We begin with an antibody Fv that sits against helices and an acidic loop of the tellurite resistance protein TerB. Every structure and binding outcome here comes from prediction, and none has been measured.

Here is the target: MEDTDLVASLIPAIEQQLESPETPFVKKTYERLMKDEETDEEDVLYMMAICLADESNRMFIDKRDFDIARYKELLDALPEIPQG

And here is the starting design: VH: EVQLLESGGGLVQPGGSLRLSCAASGFTFSTFKMSWVRQAPGKGLEWVSSILYVFGDTYYADSVKGRFTISRDNSKNTLYLQMNSLRAEDTAVYYCARGPSPNVPGEGGSAVWGQGTTVTVSS VL: QAVLTQPASLSASPGASASLTCTLRKGSGRSIGSVSWYQQKPGSPPQYLLRYLVDFTKQQGSGVPSRFSGSKDASANAGILLISGLQSEDEADYYCMIVHNKKGVFGGGTKLTVL

In silico complex, binder last:
Amino acid sequence: MEDTDLVASLIPAIEQQLESPETPFVKKTYERLMKDEETDEEDVLYMMAICLADESNRMFIDKRDFDIARYKELLDALPEIPQG
Amino acid sequence: EVQLLESGGGLVQPGGSLRLSCAASGFTFSTFKMSWVRQAPGKGLEWVSSILYVFGDTYYADSVKGRFTISRDNSKNTLYLQMNSLRAEDTAVYYCARGPSPNVPGEGGSAVWGQGTTVTVSS
Amino acid sequence: QAVLTQPASLSASPGASASLTCTLRKGSGRSIGSVSWYQQKPGSPPQYLLRYLVDFTKQQGSGVPSRFSGSKDASANAGILLISGLQSEDEADYYCMIVHNKKGVFGGGTKLTVL
Repeated sequence: MEDTDLVASLIPAIEQQLESPETPFVKKTYERLMKDEETDEEDVLYMMAICLADESNRMFIDKRDFDIARYKELLDALPEIPQG
Repeated sequence: EVQLLESGGGLVQPGGSLRLSCAASGFTFSTFKMSWVRQAPGKGLEWVSSILYVFGDTYYADSVKGRFTISRDNSKNTLYLQMNSLRAEDTAVYYCARGPSPNVPGEGGSAVWGQGTTVTVSS
Repeated sequence: QAVLTQPASLSASPGASASLTCTLRKGSGRSIGSVSWYQQKPGSPPQYLLRYLVDFTKQQGSGVPSRFSGSKDASANAGILLISGLQSEDEADYYCMIVHNKKGVFGGGTKLTVL
């Protein structure tokens, strides 16, 4: 099995959410994090993908629907990374 | 194969202008940060400018701000650097660089550099 | 003082380890962020080695052996490139790069000699 960064593989989904009118809080998170003068775009996208991965994993573990409110809370806490 | 090919370098007098181009192939150009980096003869690397891809924000080194303009044309997979009011200290090899991206697994996500194009500003 | 400082040169023996540092100038409230590392041999463009993001990621370049690794020393406000099992082909100039004040910044480079 090749080494694959499973978090990085979610970045295309983050990019889709940045353009979606259904997830405006995602764009707001990106804009907030990009105001930090010591952060670049790749780091911001990766951190946001960690949040998506965390909620997606919880959805499967807990056998429930994707929790948009929890996803937003994780994004709002960035740059503090979810503790899994 | 990911490739970046710079062109447009040459000899120019101080105060003159040049436009550099960087033709990209082998990857989805529109989803990568692109940068220009220069290296004066016998010197280290100096970042010149970057253009982000999500919203197209641009940033410049203080030494070139107001004189240089970075742009991209995603339909042509081409990065540009318009250089105006050139000075002797702008003499360098100019590299087109694709930033690393974690959203493309494996080799596709590595930073990539072109071979460079030489700009000489001299009377 | 330069924004990002690297030692000008470093020597180490084949098979040993080299630790290359990349120190962000102390400014009020600023910690070093993600650090990218590049190798350059004479007459060639730089080549990407790896990127180290604080505490949760690293991104190894294509074909770069695992003996190259990145880390940070928070107390020194420095990025670190560790090269273990040094080989003669590791002799090169090494540059670090960060984003600082929204701008890219390269260090001055370290010439690594393998003796």

Antibody residues carry H: for the heavy chain or L: for the light, and target residues have no prefix. Numbering runs sequentially along each chain.

The heavy chain's CDR-H2 lies against Glu15, Leu18, Lys27, Tyr30, Glu41 and Leu45, while CDR-H3 reaches Thr4, Ile11 and Glu15. The light chain meets the loop from Glu37 to Asp40 and the helix that follows, including Asp43 and Tyr46. Each step makes one substitution in the working design, meaning the best so far, and is judged against it.

The first step puts valine in place of L:His100, in CDR-L3, and predicted binding is about the same. The histidine hydrogen-bonds to Glu38, whereas valine only grazes Ile-free loop surface at Glu37. Neighbouring contacts shift, with L:Asn101 settling against Glu37 as L:Lys102 leaves it, so the loop may be able to compensate. We keep histidine.

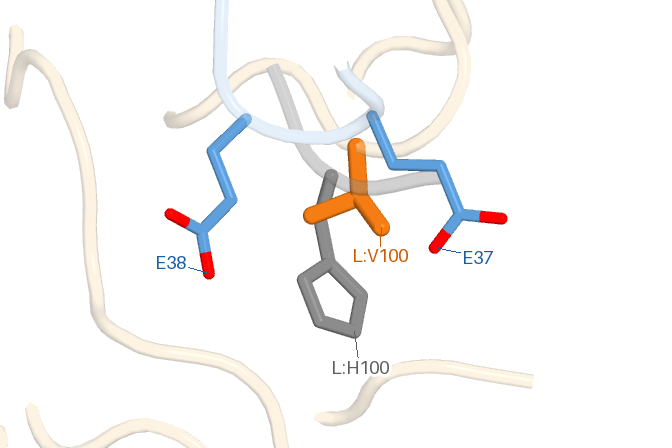
Valine (orange) in place of L:His100 (gray), with the target's Glu37 and Glu38 in blue. These views use one predicted model apiece and draw its polar contacts as dashes; the description keeps to bonds found in a majority of the models.

In CDR-H2, asparagine in place of H:Leu52 leaves predicted affinity level. Either side chain rests against Glu41. They are similar in size, which may matter more here than polarity. Leucine stays.

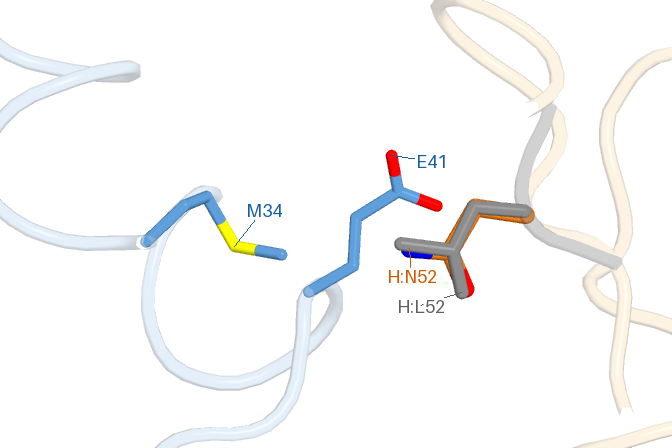
Asparagine in place of H:Leu52, shown with Met34 and Glu41.

Now take histidine in place of L:Arg51, a framework residue. By the model, this variant is about as likely to bind. Arginine forms salt bridges with Asp40 and Asp43, while the shorter histidine hydrogen-bonds to Asp43. That polar link may be enough in this setting, and the working design is unchanged.

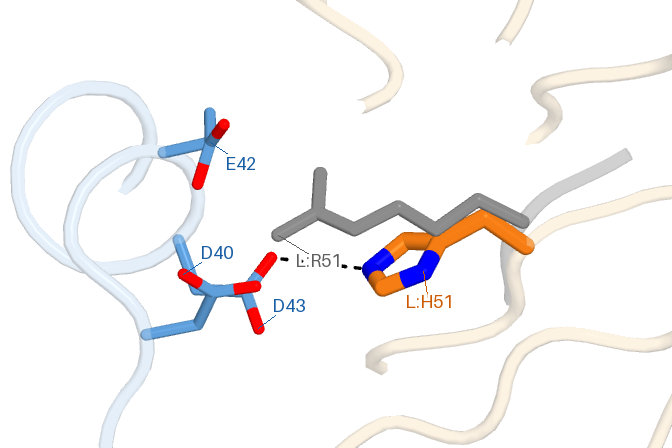
Histidine in place of L:Arg51, with Asp40, Glu42 and Asp43.

With tyrosine in place of H:Pro102, in CDR-H3, the design is predicted to bind better. Proline leans on Ile11. Tyrosine instead lies against Glu42 and Tyr46 and hydrogen-bonds to Asp43. A broad ring with a hydrogen-bond donor plausibly suits this partly aromatic, partly acidic helix, apparently enough to outweigh the loss of H:Lys33's salt bridge to Glu42. We carry H:Tyr102 forward.

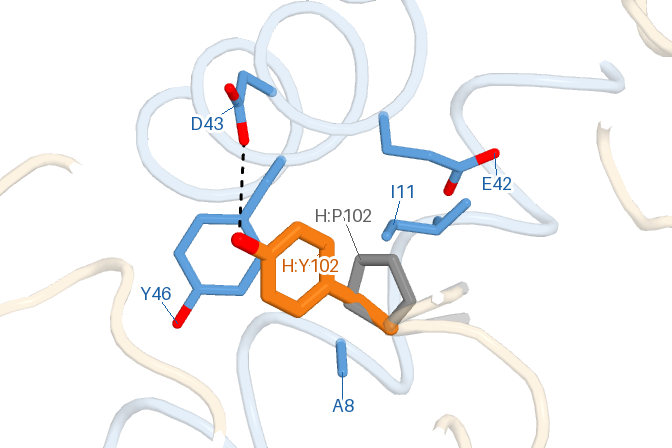
Tyrosine in place of H:Pro102, with Ile11, Glu42, Asp43 and Tyr46.

Next comes asparagine in place of L:Arg51, and predicted affinity falls. The salt bridges to Asp40 and Asp43 give way to a glancing contact with Asp43. Asparagine is neutral and seems too short to make the hydrogen bond that histidine manages, so arginine remains.

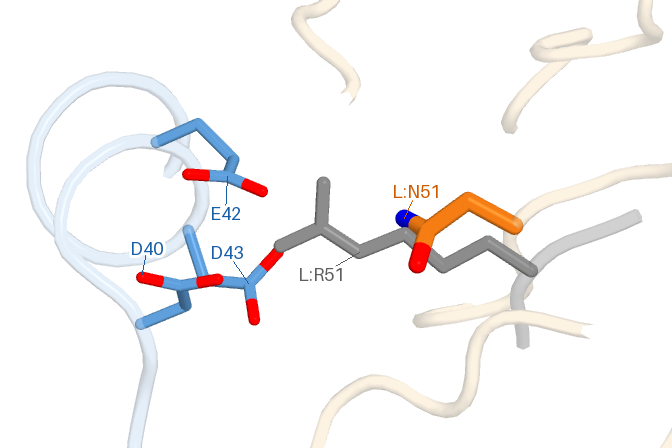
Asparagine in place of L:Arg51, with Asp40, Glu42 and Asp43.

Methionine in place of H:Phe55, in CDR-H2, makes predicted binding weaker. Both side chains lie against Lys27 and Tyr30, and the variant even adds contacts elsewhere, so the contacts do not explain the result. Perhaps a flat, rigid ring fits against Tyr30 better than a flexible chain does. We hold on to phenylalanine.

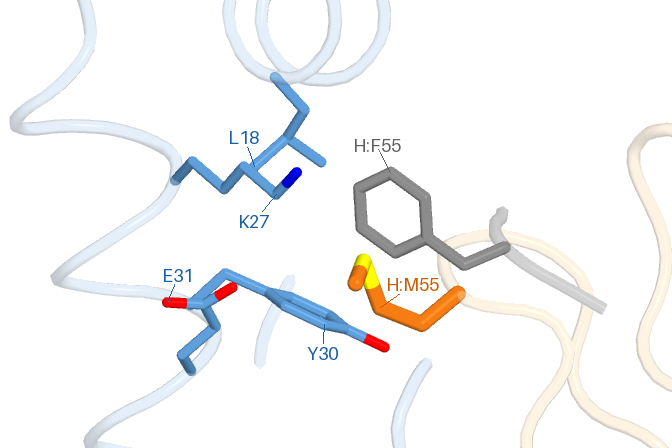
Methionine in place of H:Phe55, with Leu18, Lys27, Tyr30 and Glu31.

Next door, isoleucine in place of H:Val54 is predicted to bind about equally well. In the working design, valine touches Glu41 and Leu45, and the larger isoleucine also reaches Leu18 and Tyr30. The patch seems to accept either branched hydrophobic residue without rewarding the extra reach. Valine is retained.

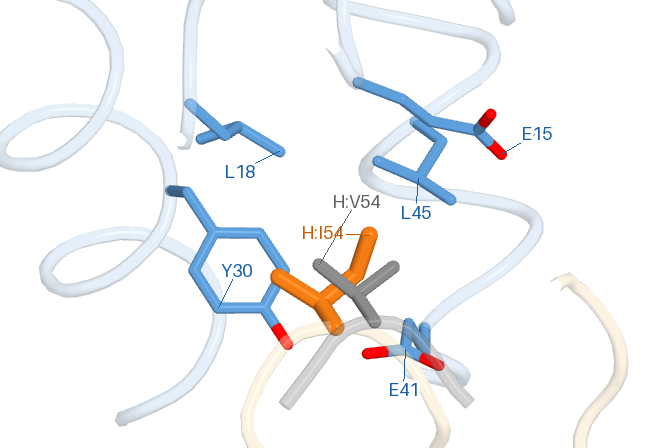
Isoleucine in place of H:Val54, with Leu18, Tyr30, Glu41 and Leu45.

With aspartate in place of L:Arg51, the design is predicted to bind far worse. The salt bridges disappear, and aspartate finds no lasting contact with the target. The likely problem is repulsion, since a negative charge now occupies the position that paired with Asp40 and Asp43. That would explain why it costs more than histidine or asparagine. The substitution is dropped.

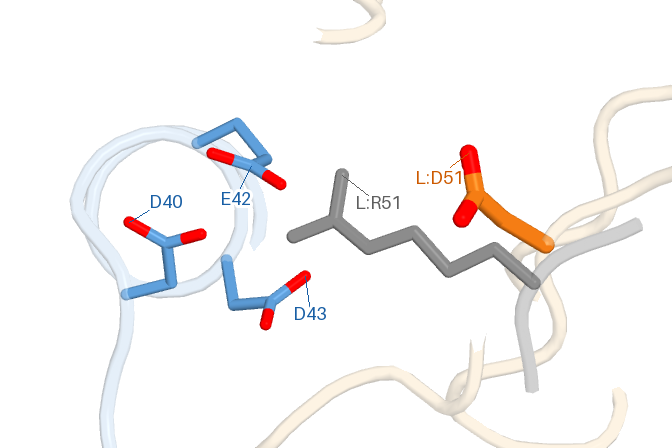
Aspartate in place of L:Arg51, with Asp40, Glu42 and Asp43.

Back in CDR-H3, we have lysine in place of H:Asn103, and predicted affinity rises. Asparagine touches Ile11 and hydrogen-bonds to Glu15. Lysine lays its long chain against both and forms a salt bridge with Glu15, while nearby H:Ser101 gains a hydrogen bond to Glu42. A hydrocarbon stem with a positive tip probably suits this pairing of a hydrophobic residue and an acid. H:Lys103 joins the working design.

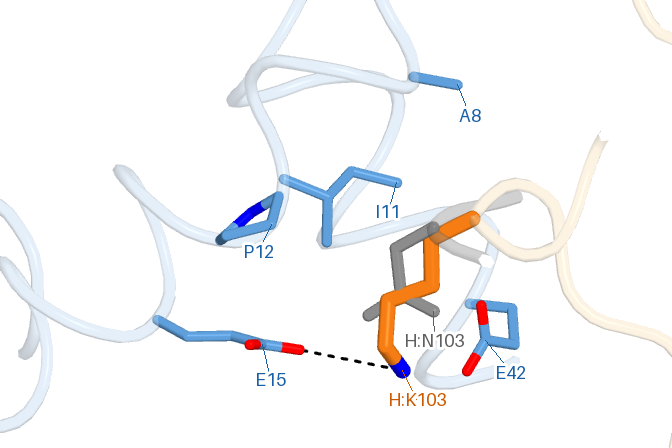
Lysine in place of H:Asn103, with Ile11, Pro12, Glu15 and Glu42.

Histidine in place of H:Tyr53, in CDR-H2, makes little difference to predicted binding. Tyrosine hydrogen-bonds to Glu15 and presses against Glu15, Glu41 and Leu45. The smaller histidine gives up that packing but hydrogen-bonds to both Glu15 and Glu41, which looks like an even trade. Tyrosine stays.

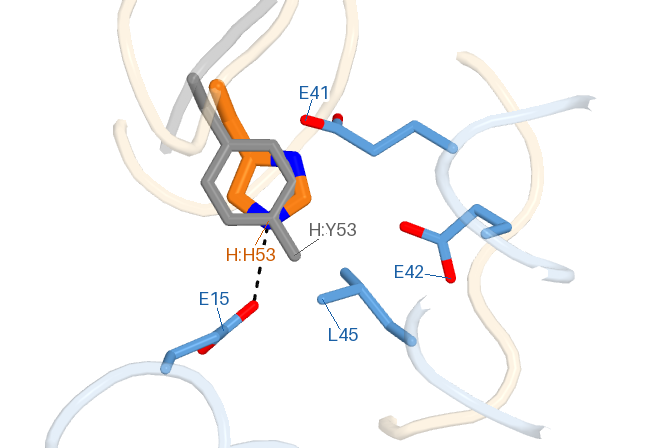
Histidine in place of H:Tyr53, with Glu15, Glu41, Glu42 and Leu45.

Over in CDR-L2, isoleucine in place of L:Thr57 gives stronger predicted binding. Each rests on Tyr46, and elsewhere H:Tyr53 loses its contact with Glu41 and H:Ser101 its hydrogen bond to Glu42. The contacts alone therefore do not account for the gain, though a larger, wholly nonpolar side chain may cover the aromatic ring better. We take L:Ile57 forward.

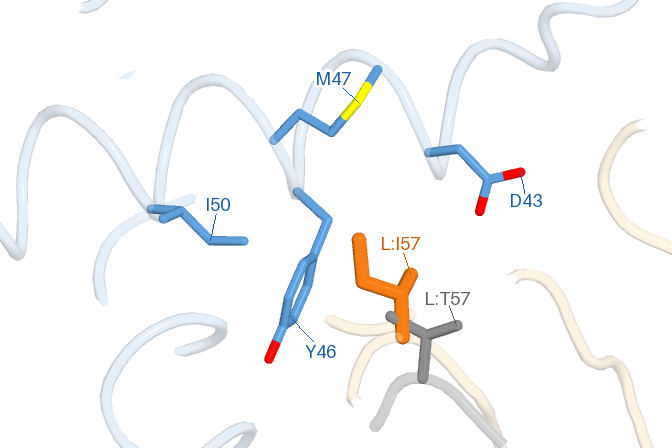
Isoleucine in place of L:Thr57, with Asp43, Tyr46, Met47 and Ile50.

The next step puts aspartate in place of H:Thr31, in CDR-H1, and predicted affinity holds steady. Threonine has no persistent contact, while aspartate brings a negative charge near Glu15. Any repulsion seems tolerable, perhaps because the position is peripheral. We stay with threonine.

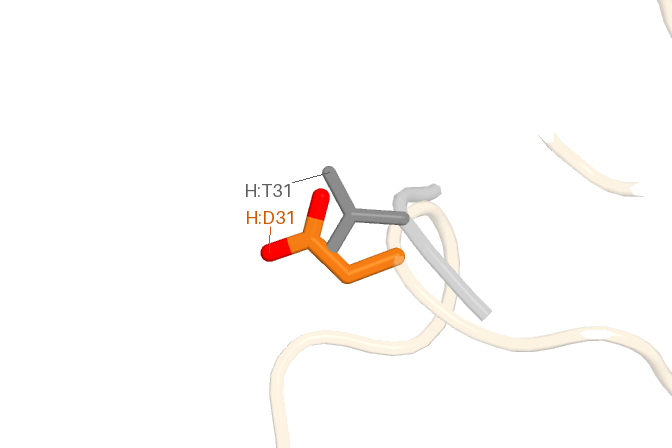
Aspartate in place of H:Thr31, with no target residue near enough to be drawn.

Glycine in place of L:Ser34, in CDR-L1, leaves the design about as likely to bind, by the model. Serine's hydrogen bond to Asp43 goes, and glycine only brushes Glu38 and Asp43. L:Arg51 gains packing against Asp40, which may offset the loss. The working design keeps serine.

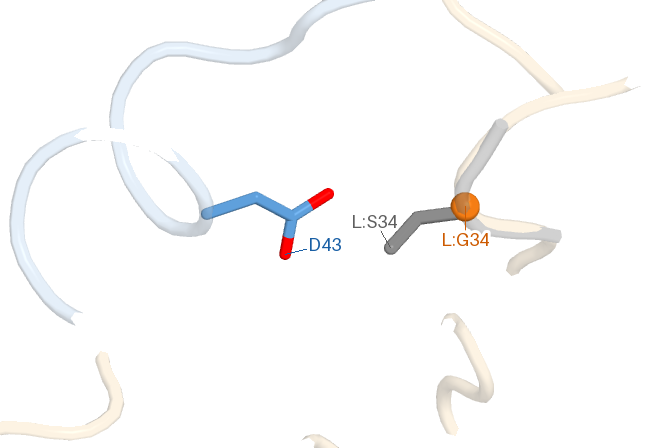
Glycine in place of L:Ser34, shown with Asp43.

What about valine in place of L:Lys102, in CDR-L3? Predicted binding is essentially unchanged. Lysine at this stage lies against Met34, whereas valine sits against Glu37 and makes a backbone-to-backbone hydrogen bond with it. Salt bridges shift too: L:Arg30 trades Asp36 for Glu38, and H:Lys33 loses Asp40. The replaced lysine has no salt bridge of its own, which may be why its charge is dispensable. Valine is not carried forward.

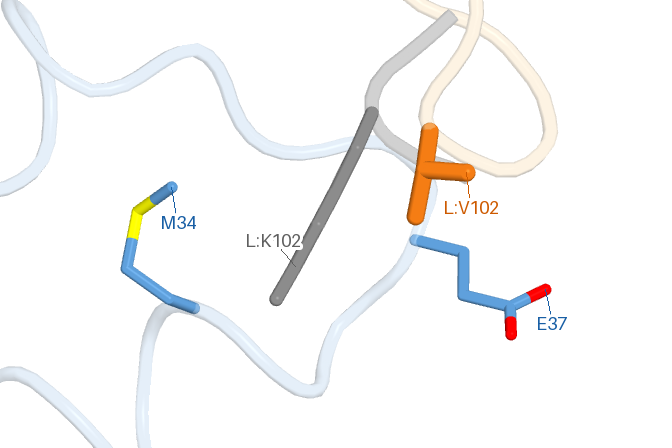
Valine in place of L:Lys102, with Met34 and Glu37.

Arginine in place of L:Lys58, in CDR-L2, is predicted to bind much the same. Neither residue holds a contact with the target, and the charge is preserved, so there is probably little for the interface to register. Lysine remains.

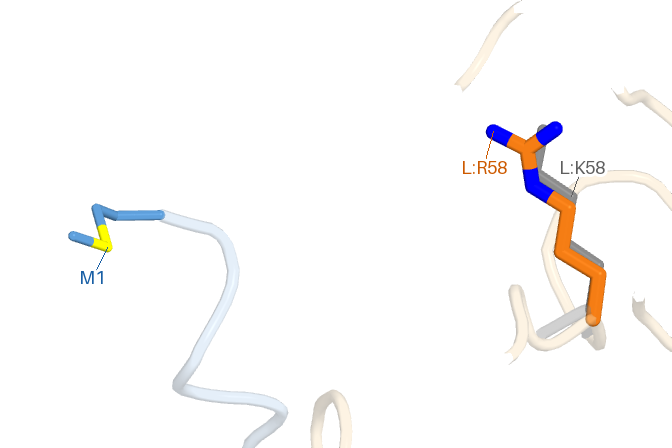
Arginine in place of L:Lys58, shown with Met1.

In the same loop, aspartate in place of L:Phe56 leaves predicted affinity about where it is. Phenylalanine now rests only on Ile81, and aspartate just skims Tyr46. Meanwhile L:Ile57 reaches Ile50 and H:Ser101 regains its hydrogen bond to Glu42, possibly making up for the missing ring. We keep phenylalanine.

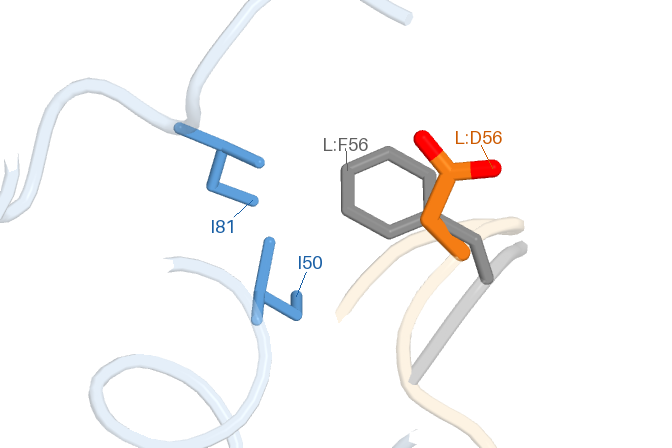
Aspartate in place of L:Phe56, with Ile50 and Ile81.

We return to asparagine in place of L:Arg51, now in a design carrying H:Lys103 and L:Ile57. Predicted binding is about the same. The salt bridges to Asp40 and Asp43 vanish again, asparagine makes no stable contact, and contacts elsewhere rearrange, with L:Arg30 moving from Asp36 to Glu37. Since this substitution lowers predicted affinity in the earlier design, the interface may now depend less on the arginine, though the contacts do not settle why. Arginine stays.

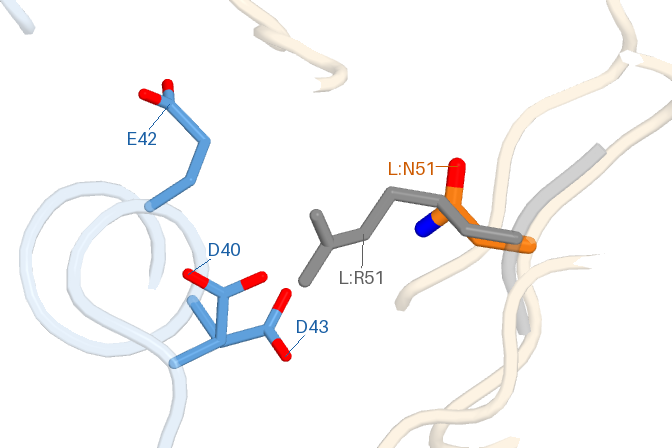
Asparagine in place of L:Arg51, drawn with Asp40, Glu42 and Asp43.

The best design of the series thus has tyrosine in place of H:Pro102, lysine in place of H:Asn103 and isoleucine in place of L:Thr57. It is predicted to bind far better than the start, and its interface is modelled with confidence.

Here is its sequence: VH: EVQLLESGGGLVQPGGSLRLSCAASGFTFSTFKMSWVRQAPGKGLEWVSSILYVFGDTYYADSVKGRFTISRDNSKNTLYLQMNSLRAEDTAVYYCARGPSYKVPGEGGSAVWGQGTTVTVSS VL: QAVLTQPASLSASPGASASLTCTLRKGSGRSIGSVSWYQQKPGSPPQYLLRYLVDFIKQQGSGVPSRFSGSKDASANAGILLISGLQSEDEADYYCMIVHNKKGVFGGGTKLTVL

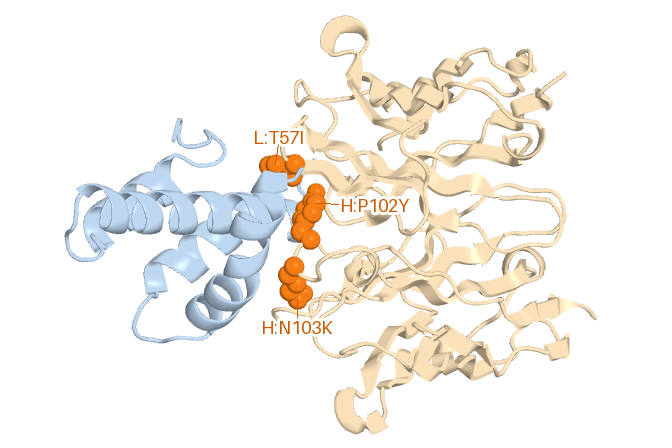
The whole final complex, with the target pale blue, the antibody pale orange, and H:Tyr102, H:Lys103 and L:Ile57 as orange spheres.

So what does TerB want from a binder? The predictions favor side chains that answer its acids with positive charges or hydrogen-bond donors while covering the nonpolar surface beside them. In CDR-H3, that means a hydrogen-bonding aromatic ring at H:102, against Glu42, Asp43 and Tyr46, and a long positive side chain at H:103, across Ile11 and Glu15. They also favor a branched hydrophobic residue at L:57, on Tyr46, and phenylalanine over methionine at H:55, against Lys27 and Tyr30. At L:51, facing Asp40 and Asp43, arginine is the dependable choice, although histidine matches it in the starting design.

The predictions are more forgiving at H:52, H:53 and H:54, and at L:34, L:56, L:100 and L:102, where the single substitutions tried neither help nor hurt, even when contacts are added or lost. What they argue against most strongly is a negative charge at L:51, though aspartate is tolerated at H:31 and L:56. A short neutral residue at L:51 is also a risk, one whose predicted cost seems to depend on how well the rest of the interface holds.